# Reshaping a nanobody against a sugar phosphate isomerase

The target is a sugar phosphate isomerase from Actinomycetes, possibly a single domain of it.

Target sequence: MLRTLHRLDIGSAALPLVEDALRTNDTRLVAAAVGPYAAAHLDAHQWRHAVLKCLFTGVPVDCVDALARRALGDLELARMLGDFAAERTAAGRDVPADLAYVLSCTAPATTVPSQES

Starting nanobody: QVQLQESGGGLVQSGGSLRLSCAASRNISSINLMGWYRQAPGNQRELVASILYETVPWYVDSVKGRFTISRDIAENTVYLQMNSLNPEDTAVYYCKGIRLPRGGILSYWGKGTQVTVSS

Computed backbone of the complex, before any changes:
Amino acid sequence: MLRTLHRLDIGSAALPLVEDALRTNDTRLVAAAVGPYAAAHLDAHQWRHAVLKCLFTGVPVDCVDALARRALGDLELARMLGDFAAERTAAGRDVPADLAYVLSCTAPATTVPSQES
Amino acid sequence: QVQLQESGGGLVQSGGSLRLSCAASRNISSINLMGWYRQAPGNQRELVASILYETVPWYVDSVKGRFTISRDIAENTVYLQMNSLNPEDTAVYYCKGIRLPRGGILSYWGKGTQVTVSS
């Protein structure tokens, strides 16, 4: 079961199962795939797309294990979330409420200005 | 660059209501996401509500149905309507804004406003 993979001492060996689940539109498989094993083993690129997959399919982001921790300071995730929201707004589509939460998680706790150039 | 100032805090009895305001020193249309956080003594600051643009709110479960976040770009203001308050809502409430310029994230914090709910 995808939700319990993190309890097995198998390192990255189960990544193909997680990746296969994330290719589906089956919300139960997607929800199971973003659990603790994914939080520990997906690289940043794969993980960002898994988060976006949840937003696209309607899987609650509280299914994403360690979401706040992995999102913190992730500039690329923030950009992808902004682009997703802008695209849906321009198309007249709803923006998921969970997007607002994940975007909130990307900002550092300290207010250090980013370089604009 | 953007200065945020909270107001509307105070002392209120359990079951009461308060409306917090967060006034920005500049036009907030360039700020993609506004949020309210709170911090009780001895606790870490927690996200209470956020709103993307004017239309996409999010709330922590403990305040759903009781709090409403809203944003008025013309008034450069973000609001938090707080109803059915209980003593567990006692905290300093902070406004936060997030702007996504090209290649970065800029965040802005207000100085906070105290909310105290008596039993």

The nanobody sits on a largely helical surface. Its CDR1 residue L33 rests on target A100, L103 and S104. In CDR2, V56 meets target V95, and W58 covers target A97 and Y101. In CDR3, I98 touches target A107, L100 meets target L103, and I105 lies against target L75, A78, T106 and A107. Framework residues L47 and W109 reach target Y101 and T111, respectively.

All structures and binding effects here come from computational prediction, not from experiments. Numbering runs sequentially along each chain instead of following an antibody scheme, and residues belong to the nanobody unless marked as the target's. The baseline is the best design so far.

## Design 1: Y53S

What happens when Y53S shrinks a CDR2 tyrosine to serine?

Prediction: The design scores above the start and becomes the baseline. Y53 only grazes target G82, A85, A86 and T89, and serine makes no lasting contact, while I98 gains target S104. Removing a bulky, poorly seated ring may let other residues settle.

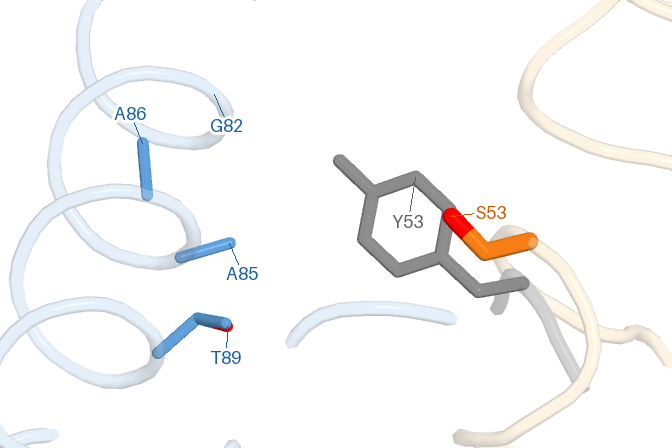
Y53S beside target G82, A85, A86 and T89, with the old side chain gray, the new one orange and target residues blue. Each close-up shows one of several predicted models, with close polar atoms joined by dashes; the discussion ignores those that don't recur across predictions.

## Design 2: L33F/L52I

How does L33F/L52I fare, adding a ring in CDR1 and moving a side-chain branch in CDR2?

Prediction: It scores far below the baseline and is dropped. L33 normally rests on target A100, L103 and S104, and L52 brushes target A85, L99, A100 and L103. The variant cannot be placed reliably. Crowding is plausible, but neither swap can be blamed alone.

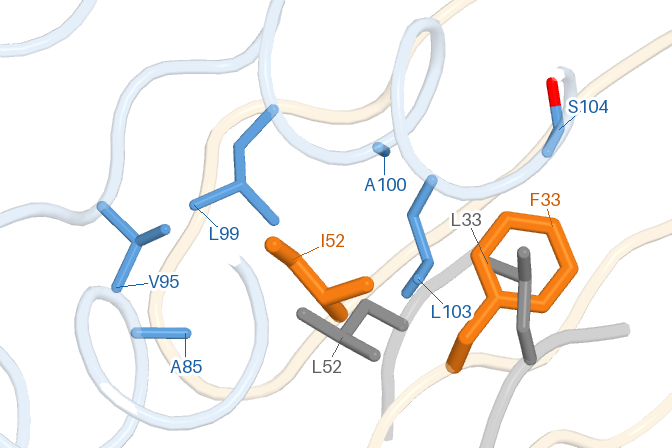
L33F/L52I with target A85, V95, L99, A100, L103 and S104.

## Design 3: I98L

Does I98L, an exchange of isomers in CDR3, matter?

Prediction: It is predicted to improve binding and joins the baseline. The side chain moves from target S104 and A107 to target L103. Y108 gains target E116, and I105 loses target A107. Leucine branches farther from the backbone, which may help it reach a more hydrophobic partner.

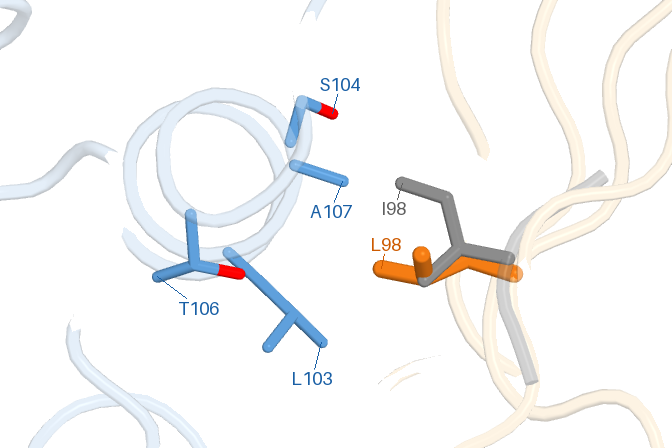
I98L with target L103, S104, T106 and A107.

## Design 4: L100F/L106G

What follows when L100F/L106G enlarges one CDR3 side chain and removes another?

Prediction: The pair underperforms in silico and is set aside. L100 contacts target A78 and L103, whereas phenylalanine contacts target G82 and L103. Position 106 trades a faint touch on target E116 for one on target S114, and Y108 loses target E116. Either the ring's bulk or glycine's flexibility could be responsible.

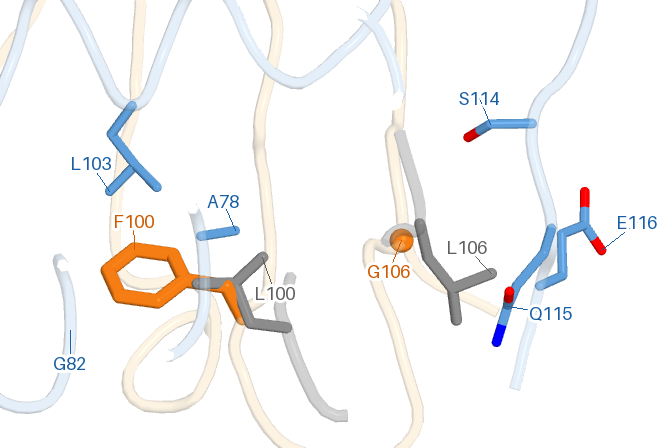
L100F/L106G with target A78, G82, L103, S114 and E116.

## Design 5: L52F

What does an aromatic ring in CDR2, from L52F, do?

Prediction: The design scores about level with the baseline, which stays. Leucine skims target A85, L99 and L103, while phenylalanine sits firmly against these and target A100. W109 also gains target T111. A ring appears to fit, though the extra contact brings no predicted advantage.

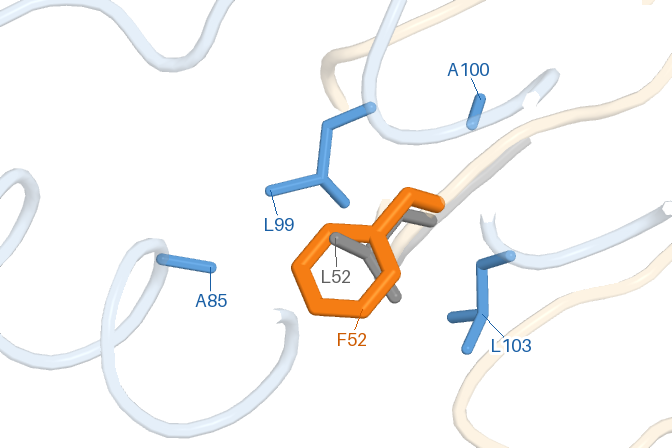
L52F with target A85, L99, A100 and L103.

## Design 6: K96T

How does K96T, removing a charge at the base of CDR3, turn out?

Prediction: It is predicted to be harmless but is not kept. Lysine's hydrogen bond to the backbone of target P108 disappears, as does Y37's contact with target A109. L98 gains target A107 and W109 gains target T111, so the bond may be dispensable or compensated.

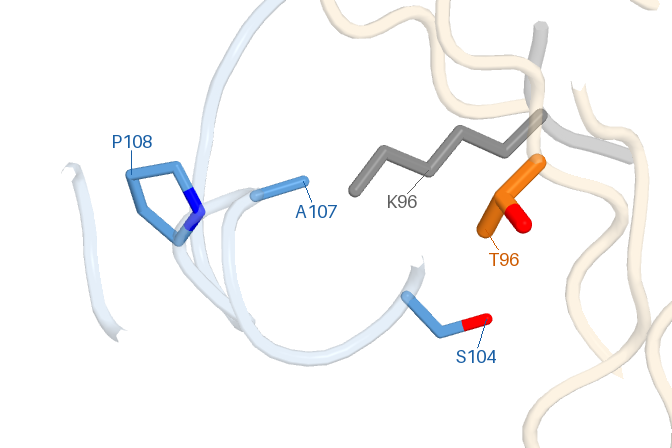
K96T with target S104, A107 and P108.

## Design 7: L33I

What comes of changing the branching in CDR1 with L33I?

Prediction: The swap is predicted to impair binding, so leucine stays. Leucine spans target A100, L103 and S104, but isoleucine holds only the first. Branching nearer the backbone probably covers this helix less well, even though L98 picks up target A107.

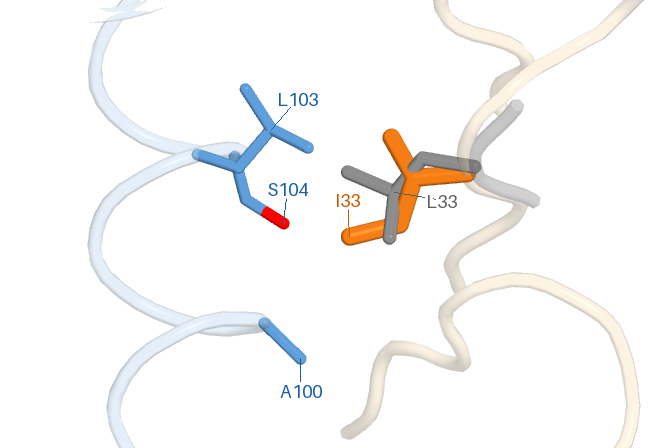
L33I with target A100, L103 and S104.

## Design 8: K96R/G103M

What is the effect of two larger CDR3 side chains, K96R/G103M?

Prediction: The design roughly ties the baseline and is not adopted. Arginine keeps the hydrogen bond to the backbone of target P108, adds one to that of target A107, and leans on that alanine. Methionine, like glycine, only grazes target L75. L98 gains target A107, while Y108 loses target E116.

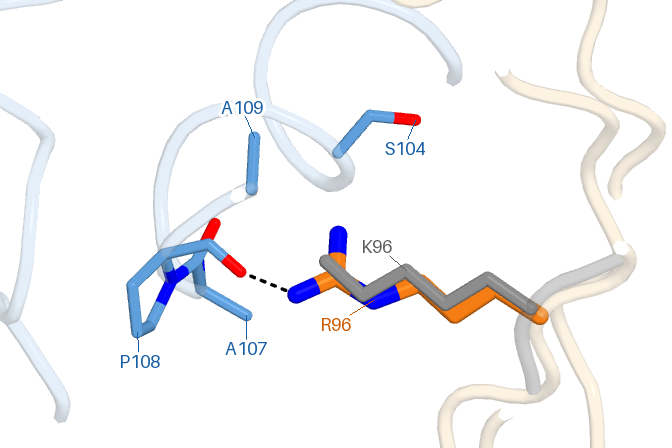
K96R with target S104, A107, P108 and A109.

## Design 9: V56D

How does the interface respond to a negative charge from V56D?

Prediction: The swap is predicted to be very harmful and is discarded. Valine rests on target V95, whereas aspartate shifts to target A97 and T55 takes over the old contact. I105 loses target T106, and Y108 loses target E116. Stripping water from a carboxylate beside this nonpolar patch is probably costly.

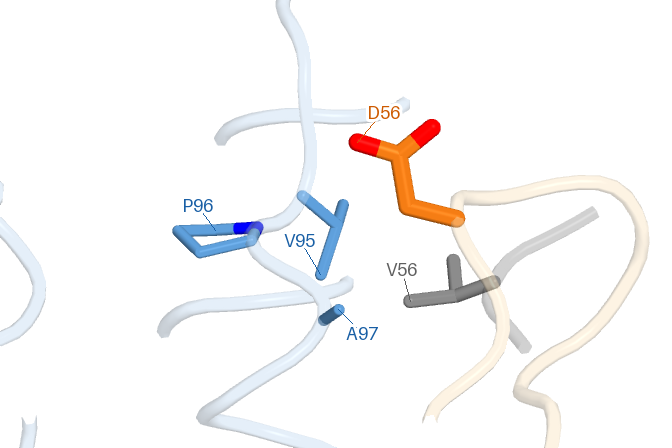
V56D with target V95, P96 and A97.

## Design 10: V56P

What about proline at the same position, V56P?

Prediction: It scores about the same, and valine remains. Proline preserves the contact with target V95, which T55 now shares, and L52 settles onto target L103. Its compact nonpolar ring seems an adequate substitute.

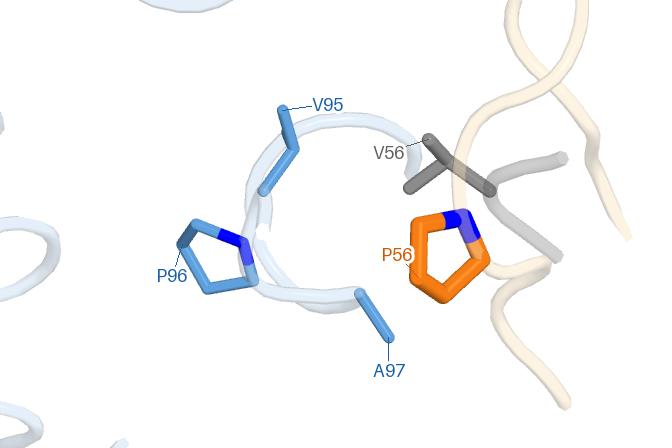
V56P with target V95, P96 and A97.

## Design 11: V56I

Does one extra carbon, from V56I, change anything?

Prediction: The design scores below the baseline and is dropped. Isoleucine meets target V95 just as valine does, so the contacts do not explain the decline. Since proline is tolerated, a size limit is one possibility.

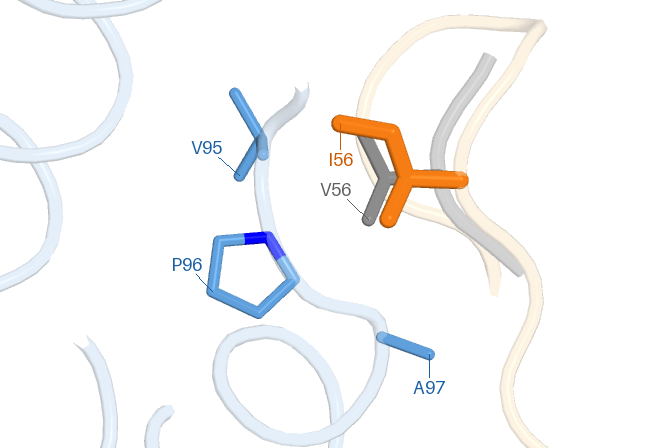
V56I with target V95, P96 and A97.

## Design 12: R26H

What happens when R26H replaces a CDR1 arginine with histidine?

Prediction: Modelled binding is essentially unchanged, and the baseline stands. Neither side chain engages the target steadily, which probably explains the indifference. Elsewhere, W109 gains target T111 and Y108 loses target E116.

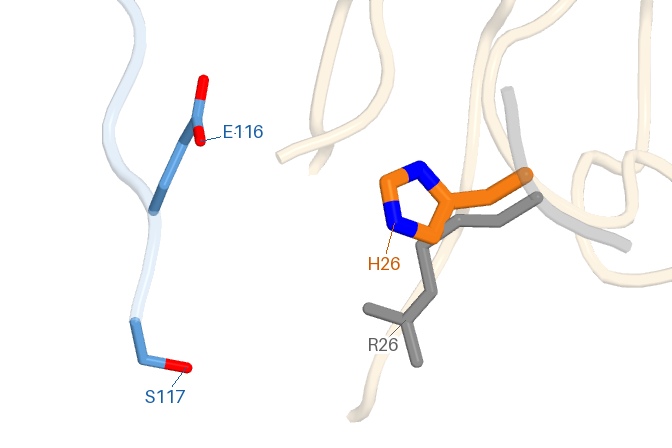
R26H with target E116 and S117.

## Design 13: R99K

How does R99K, exchanging positive residues in CDR3, compare?

Prediction: It is predicted to be harmless, though it is not carried forward. Arginine forms a salt bridge with target E116, while lysine finds no stable partner. That bridge, near the end of the target chain, seems to contribute little.

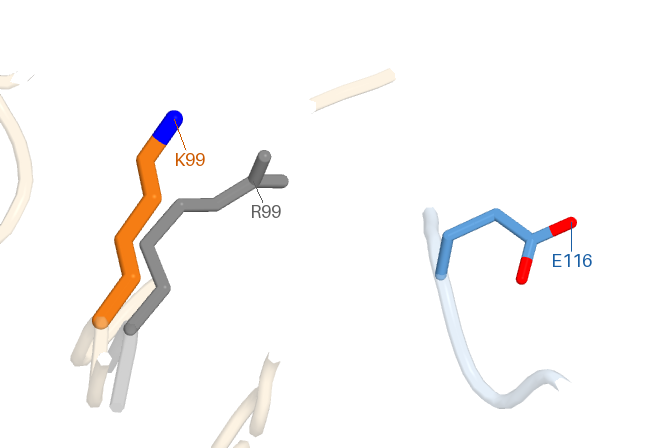
R99K with target E116.

## Design 14: L52Y/P101G

What results from L52Y/P101G, putting tyrosine in CDR2 and glycine in CDR3?

Prediction: The pair outperforms the baseline in silico and replaces it. Tyrosine presses on target A85, L99 and L103, which leucine only skims. Glycine brushes target L75 and R79, where proline has no steady contact. R102 gains a backbone hydrogen bond to target R79, and I105 trades target A78 for target G73. L100 loses target L103, and Y108 loses target E116.

Fuller packing, a freer loop or both may help, as neither swap is tested alone.

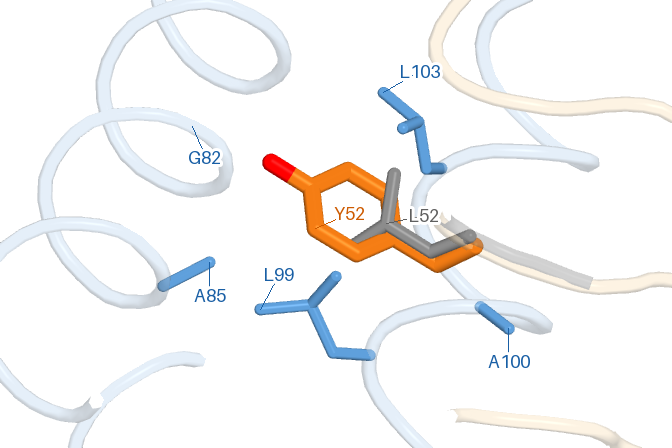
L52Y with target G82, A85, L99, A100 and L103.

## Design 15: L100I/I105L

What does a double isomer exchange in CDR3, L100I/I105L, do?

Prediction: It scores on a par with the new baseline, which is retained. Position 100 still meets target A78, and position 105 still covers target G73, L75 and T106. These sites appear to accept either branching pattern.

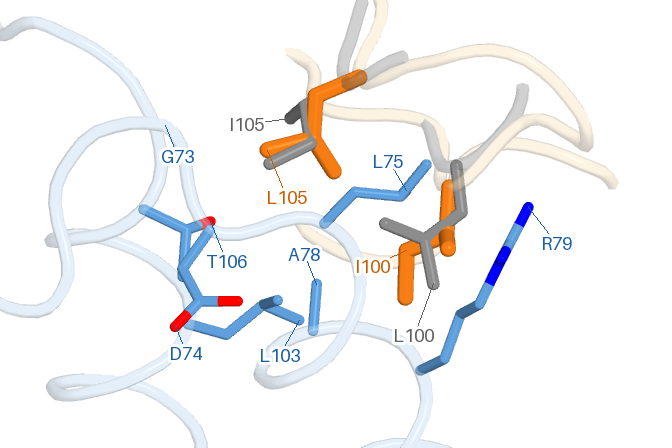
L100I/I105L with target G73, L75, A78, L103 and T106.

## Design 16: L100I

And how does L100I fare alone?

Prediction: It is predicted to be neutral and is not kept. Isoleucine holds target A78 and adds target L103, while I105 regains target A78. Comparison with the previous design suggests that I105L is also harmless in that pairing.

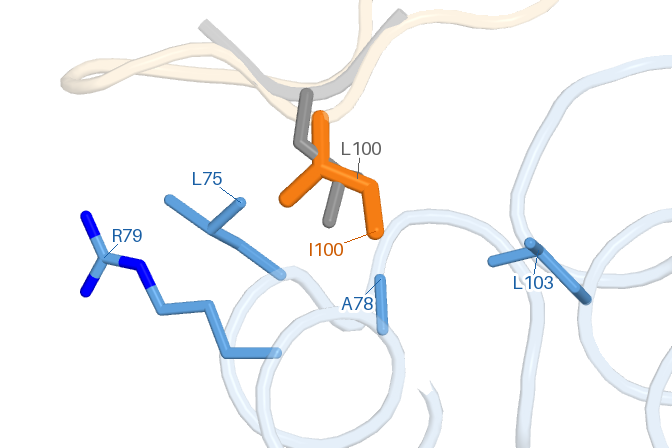
L100I with target L75, A78, R79 and L103.

## Design 17: Y52D

What if Y52D turns the CDR2 tyrosine into a small acid?

Prediction: The design underperforms severely in silico and is rejected. The nanobody adopts a different pose, with position 52 leaving target A85, L99 and L103 to form salt bridges with target R88 and R93. The charge probably suits the hydrophobic patch poorly, and the new bridges apparently do not compensate.

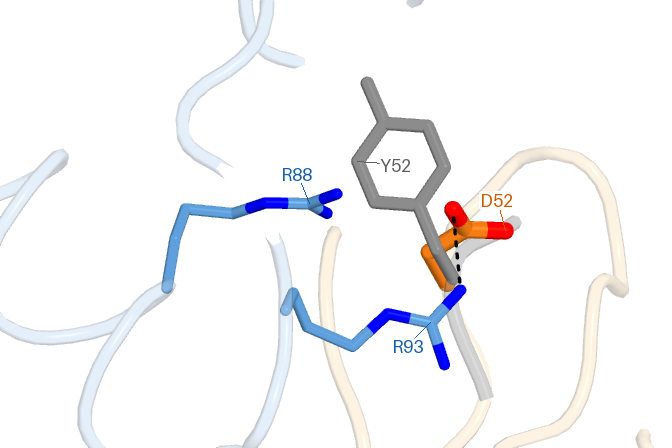
Y52D with target R88 and R93, the old binder overlaid on the new pose.

## Design 18: Y52H/G103S

How do two polar replacements, Y52H/G103S, perform?

Prediction: They score far below the baseline, which stays. Y52 lies on target A85, L99 and L103, and G103 grazes target L75, but the variant yields no trustworthy arrangement. Histidine may be too polar for the patch, or serine may restrict the loop. The two effects cannot be separated.

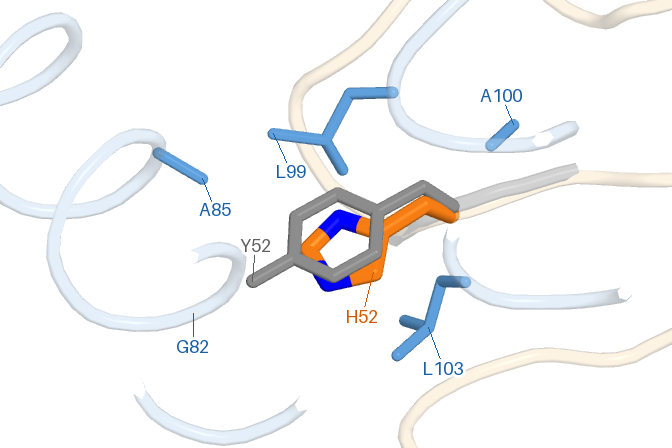
Y52H overlaid on the earlier design's pose, with target G82, A85, L99, A100 and L103.

## What the target wants

The best overall is design 14, which carries L52Y/Y53S/I98L/P101G. It scores far above the start and has a confidently predicted interface.

Final sequence: QVQLQESGGGLVQSGGSLRLSCAASRNISSINLMGWYRQAPGNQRELVASIYSETVPWYVDSVKGRFTISRDIAENTVYLQMNSLNPEDTAVYYCKGLRLGRGGILSYWGKGTQVTVSS

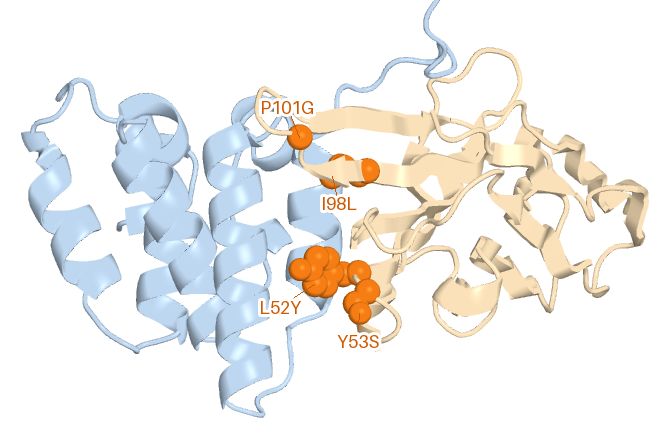
The final complex, with the target pale blue, the binder pale orange and side chains that differ from the start as orange spheres.

The predictions favor a hydrophobic cluster around target L103, with leucine rather than isoleucine at binder positions 33 and 98. Position 52 accepts leucine or phenylalanine, and does best as tyrosine paired with glycine at 101. Next door, serine is preferred to tyrosine at 53.

Around this cluster, position 56 suits compact, nonpolar valine or proline against target V95, while 100 and 105 accept leucine or isoleucine. L47 and W58 cover target Y101, and S50, R102 and W109 supply hydrogen bonds, although none of these five is varied.

The predictions argue against aspartate at 52 or 56, isoleucine at 56, and the pairs L33F/L52I, L100F/L106G and Y52H/G103S. Swaps at 26, 96 and 99 change little, suggesting that nonpolar fit matters more to modelled binding than peripheral polar contacts do.